Student: A phenylalanine on a helix, with leucines nearby, marks this site on the LytR/AlgR family response regulator transcription factor from Tellurirhabdus bombi.

The target is: MKKDILVYLTGEGNYTWLHYLDGNKHLTAQTLKFLQTLLPNYIRIHKSILVNPACIRMIRAFPDSLSGAVVLHDGTELPVSRRRWASMRGQLMRTHYSMKPAYS

The starting antibody Fv is: VH: EVQLVESGGGLVQPGGSLRLSCAASGYNFTSSAINWVRQAPGKGLEWVGWITPDKGDKTYAADFKRRFTFSLDTSKSTAYLQMNSLRAEDTAVYYCAKQNRNDDDGGQYIGVWGQGTLVTVSS VL: DIQMTQSPSSLSASVGDRVTITCSASQDILKVLNWYQQKPGKAPKVLIYFANRLESGVPSRFSGSGSGTDFTLTISSLQPEDFATYYCQQQQRLTFTFGQGTKVEIK

How do they meet?

Tutor: Every structure and outcome here comes from computation rather than experiment. H: and L: mark the antibody's heavy and light chains, each numbered sequentially; target residues have no prefix. L:Phe50 rests against that phenylalanine, Phe34, and L:Leu30 against Leu38 and Leu39. CDR-L3 hydrogen-bonds to His26, Leu27, Thr28 and Gln30, while H:Trp50 covers Tyr15 and Ala29. Each round starts from the best design so far, the template.

Student: Can H:Gly106→Tyr out-bind the template?

Tutor: No, it is predicted to fall far short. This CDR-H3 glycine only grazes Gln30 and Phe34, and the variant has no reliable pose. Perhaps the loop needs glycine's small size or flexibility.

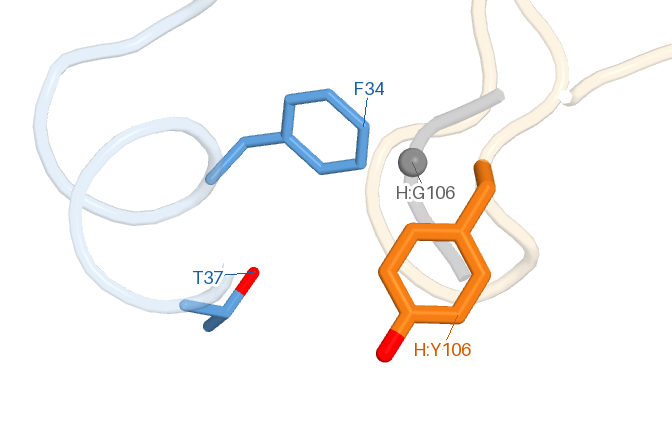
H:Gly106→Tyr near Phe34 and Thr37, with the old residue gray, the new one orange and target residues blue. These views use one predicted model apiece and draw its polar contacts as dashes; the text goes by what most predictions agree on, which may be fewer bonds.

Student: Would H:Arg101→Ala/L:Leu30→Phe give me a better binder?

Tutor: No, a much worse one, by prediction. The arginine skims Asn14 and Ala29, and the CDR-L1 leucine meets Leu38 and Leu39. No convincing complex emerges, and either substitution could be responsible.

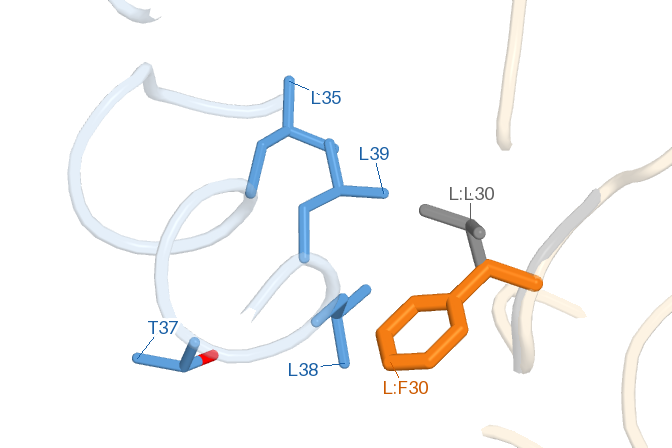
L:Leu30→Phe beside Leu35, Leu38 and Leu39.

Student: Should I expect H:Asp57→Glu to leave binding intact, or change it?

Tutor: Expect a large change for the worse. The CDR-H2 aspartate hardly reaches Tyr15, yet lengthening it by one carbon leaves the pose uncertain. The contacts don't explain this.

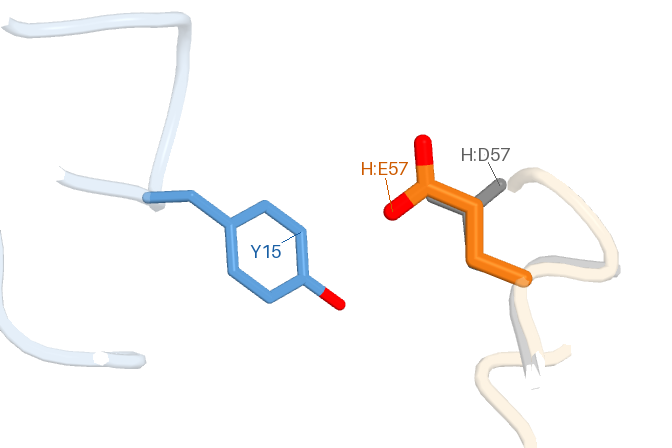
H:Asp57→Glu beside Tyr15.

Student: Is H:Arg101→Pro/H:Gly106→Tyr tolerated without loss of affinity?

Tutor: No, much predicted affinity is lost. Both original residues touch the target only lightly, and the variant cannot be placed reliably. Proline may constrain CDR-H3, but the tyrosine is already damaging alone.

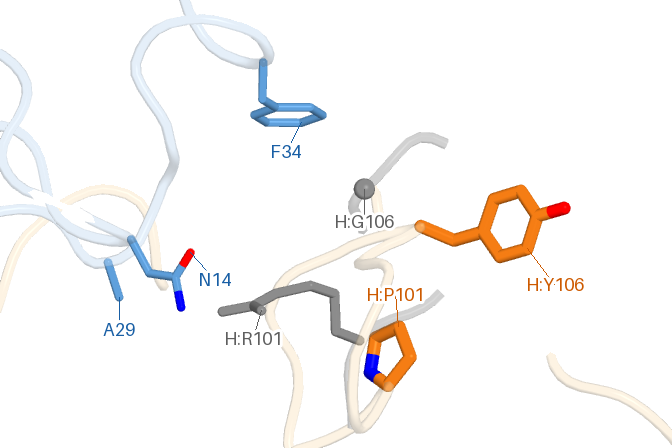
H:Arg101→Pro/H:Gly106→Tyr near Asn14, Ala29 and Phe34.

Student: Is binding lost with L:Leu30→Ile?

Tutor: Yes, modelled binding declines. Isoleucine still meets Leu38 and Leu39, and L:Arg93 even gains a hydrogen bond to Tyr20. Branching nearer the backbone may fit less comfortably, though the contacts show no cause.

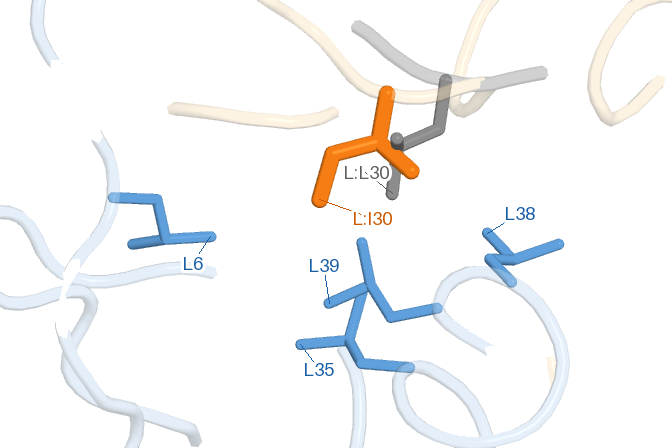
L:Leu30→Ile among Leu6, Leu35, Leu38 and Leu39.

Student: Does H:Arg101→Gln/H:Gln108→Leu enhance binding?

Tutor: No, it sharply reduces predicted binding, leaving no dependable pose. Leucine's side chain cannot reproduce the hydrogen bond from H:Gln108 to the Ala29 backbone. However, the arginine near Asn14 also changes, so the blame cannot be assigned.

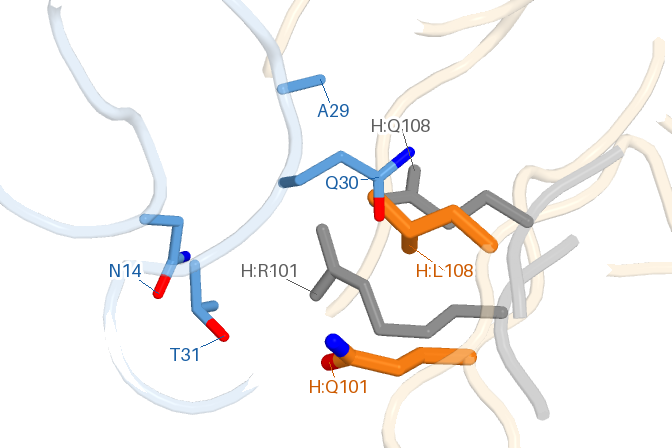
H:Arg101→Gln/H:Gln108→Leu near Asn14, Ala29 and Gln30.

Student: Can H:Asp105→Thr/L:Arg53→Leu out-bind the template?

Tutor: Yes, the prediction says it can, and both substitutions enter the template. Where aspartate only brushes Phe34, threonine lies against it; a neutral side chain with a methyl group plausibly suits the ring better than a charge. Neither residue at L:53 holds a steady target contact, though an indirect contribution remains possible. Elsewhere, L:Arg93 gains a hydrogen bond to Tyr20, and H:Gln108 loses its bond to Ala29.

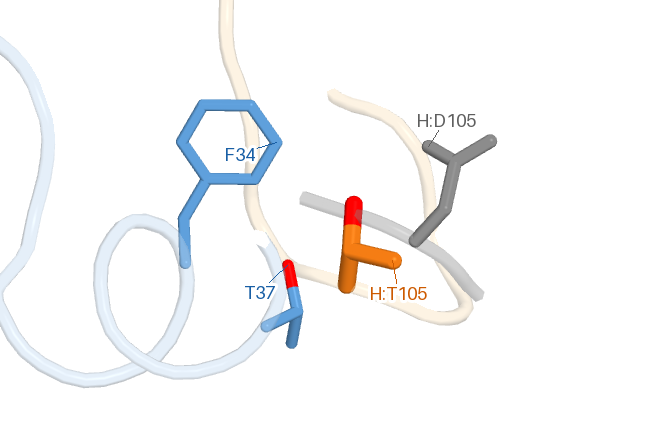
H:Asp105→Thr beside Phe34 and Thr37.

Student: Would ordering L:Val32→Tyr/L:Leu94→Ile give me a better binder than I have now?

Tutor: No, a far worse one is predicted, with no trustworthy pose. The valine sits against Gln30, while the leucine contacts Tyr15, Leu27 and Ala29 and pairs its backbone with Leu27's. Tyrosine's bulk or isoleucine's branching could upset this fit.

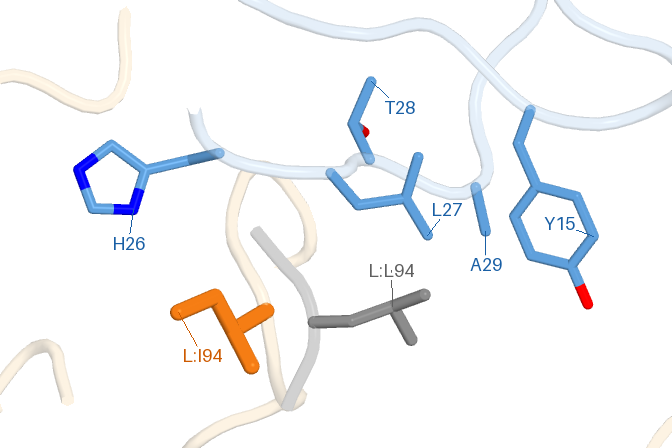
L:Leu94→Ile near Tyr15, Leu27 and Ala29.

Student: Should L:Gln92→Phe leave binding intact, or change it?

Tutor: It changes predicted binding greatly for the better, and joins the template. The backbone hydrogen bond to Thr28 survives, and the ring adds packing against Leu18 and Leu35. Covering those nonpolar side chains probably outweighs L:Arg93 losing its contacts with Tyr20.

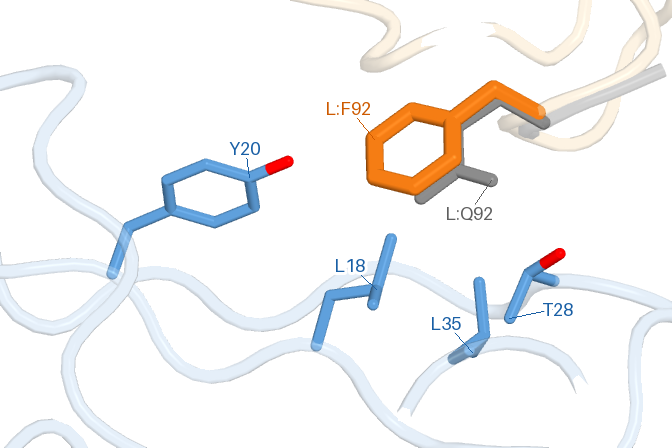
L:Gln92→Phe among Leu18, Tyr20, Thr28 and Leu35.

Student: Is L:Phe50→Val/L:Phe92→Leu tolerated without loss of affinity?

Tutor: Yes, computed affinity even improves, so both carry forward. Valine in CDR-L2 still meets Phe34, and leucine keeps Leu18 and the Thr28 bond while releasing Leu35. H:Gln108 regains its Ala29 bond, L:Lys31 reaches Leu38, and L:Arg93 leans on Tyr20. Meanwhile, H:Trp50 and H:Asp57 lose their packing with Tyr15, as H:Thr105 does with Phe34. Smaller side chains may let the interface resettle, but neither substitution earns the credit alone.

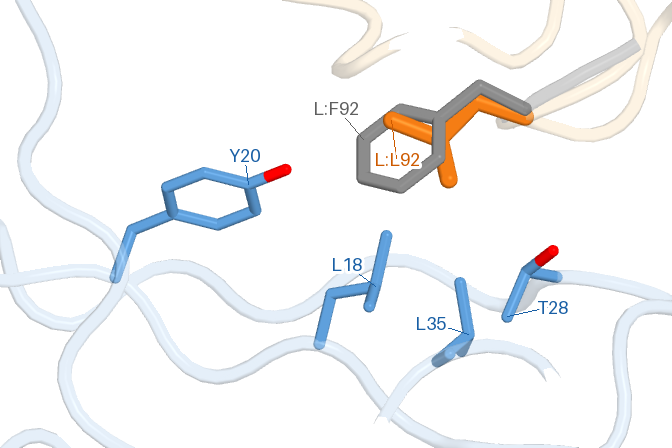
L:Phe92→Leu among Leu18, Tyr20, Thr28 and Leu35.

Student: Is binding lost with L:Leu30→Tyr?

Tutor: No, it's predicted to be preserved. Tyrosine keeps Leu39 and trades Leu38 for Leu6, while L:Arg93 shifts from Tyr20 to Leu18. One nonpolar contact seems to replace another, and the template keeps leucine.

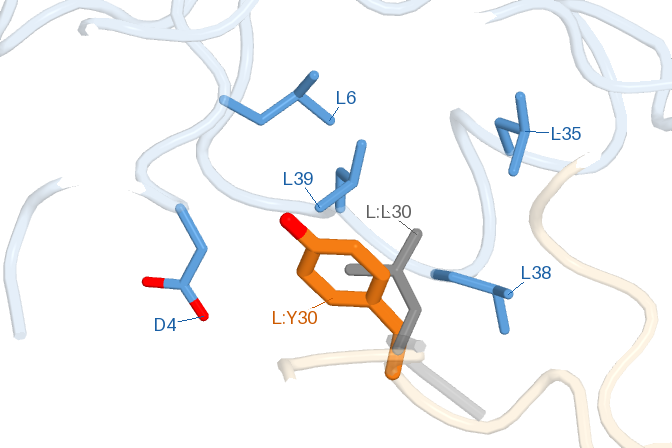
L:Leu30→Tyr near Leu6, Leu38 and Leu39.

Student: Does H:Gly107→Ser/L:Val50→Phe enhance binding?

Tutor: No, modelled binding is essentially unaltered, so the template stands. Serine meets Phe34 more fully than glycine, and either residue at L:50 contacts that ring. H:Asp54 gains a hydrogen bond to Asn14, and H:Asp104 a salt bridge and backbone hydrogen bond with Lys33, while L:Lys31 loses Leu38. The new polar contacts may only repay the cost of displacing water.

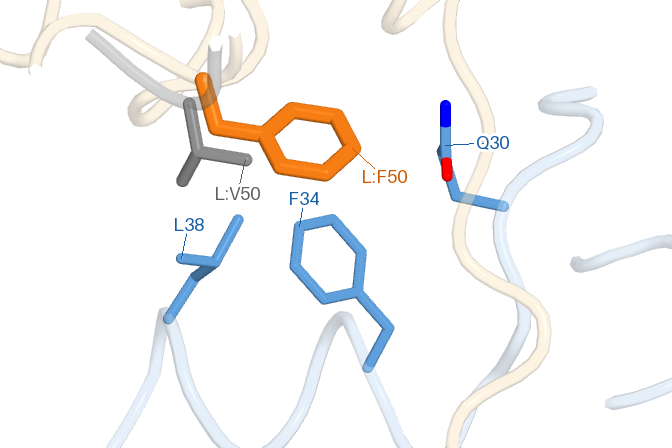
L:Val50→Phe near Gln30, Phe34 and Leu38.

Student: Can H:Asp57→Ser/L:Leu94→Thr out-bind the template?

Tutor: No, it falls short in the prediction. Serine gives up a faint touch on Tyr15. Threonine loses leucine's packing against Tyr15 and Leu27, along with the backbone bond to Leu27. That looks like the costlier loss, although this round doesn't separate them.

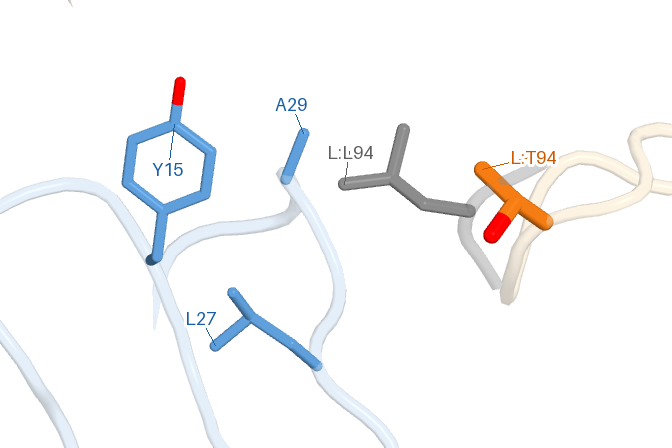
L:Leu94→Thr near Tyr15, Leu27 and Ala29.

Student: Would L:Gln91→Asp/L:Phe96→Trp give me a better binder?

Tutor: No, an equivalent one is expected, and neither is kept. Aspartate loses the backbone hydrogen bond to Gln30, but tryptophan presses on Ala29, which phenylalanine scarcely reaches, and H:Gln108 gains a backbone bond with Gln30. These changes may cancel.

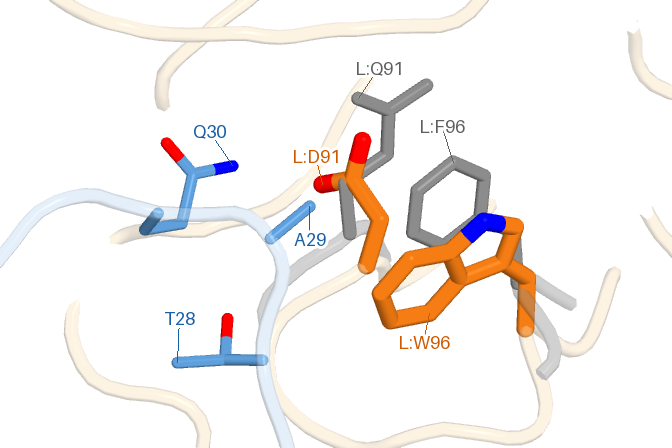
L:Gln91→Asp/L:Phe96→Trp beside Thr28, Ala29 and Gln30.

Student: Should I expect H:Gln108→Leu/L:Leu92→Asp to leave binding intact, or change it?

Tutor: Expect it to become much worse. H:Leu108 contacts Gln30 instead of bonding to Ala29. L:Asp92 keeps the Thr28 bond and adds one to His26, but abandons Leu18. L:Leu94 gains packing with Thr28 and Ala29 yet loses its Leu27 backbone bond; L:Leu30 loses Leu39, and L:Arg93 loses Tyr20. A charge beside nonpolar residues is plausibly costly, though either substitution may contribute.

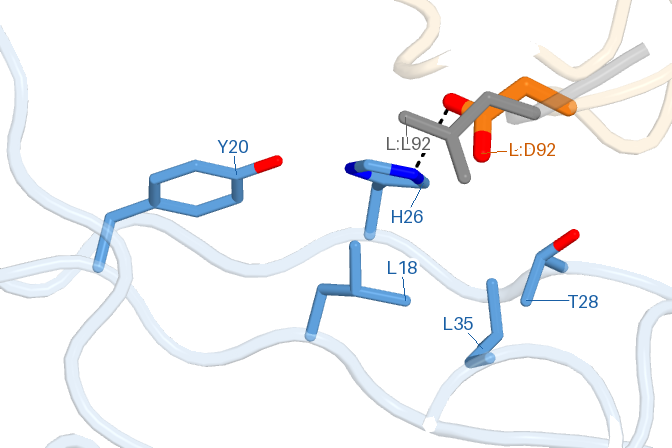
L:Leu92→Asp near Leu18, His26 and Thr28.

Student: Which design comes out best overall?

Tutor: The one carrying H:Asp105→Thr/L:Phe50→Val/L:Arg53→Leu/L:Gln92→Leu. It has a confidently modelled interface and is predicted to bind far better than the starting antibody.

Its sequence is: VH: EVQLVESGGGLVQPGGSLRLSCAASGYNFTSSAINWVRQAPGKGLEWVGWITPDKGDKTYAADFKRRFTFSLDTSKSTAYLQMNSLRAEDTAVYYCAKQNRNDDTGGQYIGVWGQGTLVTVSS VL: DIQMTQSPSSLSASVGDRVTITCSASQDILKVLNWYQQKPGKAPKVLIYVANLLESGVPSRFSGSGSGTDFTLTISSLQPEDFATYYCQQQLRLTFTFGQGTKVEIK

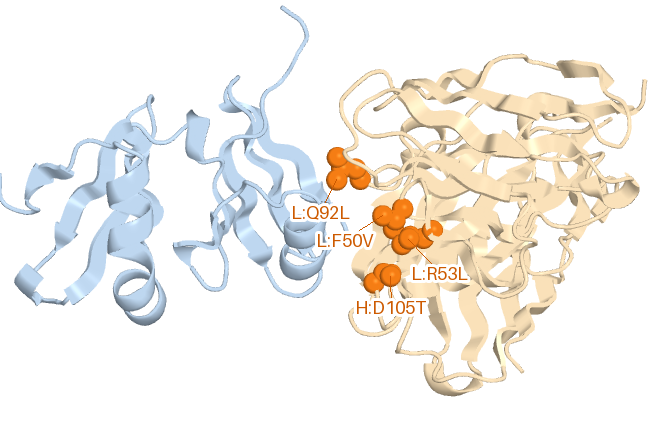
The final complex, with the target pale blue, the binder pale orange and side chains that differ from the start as orange spheres.

Student: So what does this target want from a binder?

Tutor: The predictions favor an interface led by CDR-L3, with backbone hydrogen bonds to Leu27, Thr28 and Gln30 flanked by nonpolar packing. The clearest preference is a hydrophobic side chain at L:92, phenylalanine or leucine, against Leu18. They also favor keeping L:Leu94 against Tyr15 and Leu27, leucine or tyrosine at L:30 by Leu39, and valine or phenylalanine at L:50 by Phe34. L:Arg93 on His26 and H:Trp50 on Ala29 persist, though no alternatives are tried.

They argue against H:Tyr106, H:Glu57 and L:Ile30, each harmful alone, so even conservative substitutions deserve caution. Less certainly, because these occur only in pairs, they discourage aspartate at L:92, tyrosine at L:32, and replacing H:Arg101, H:Gln108 or L:Leu94.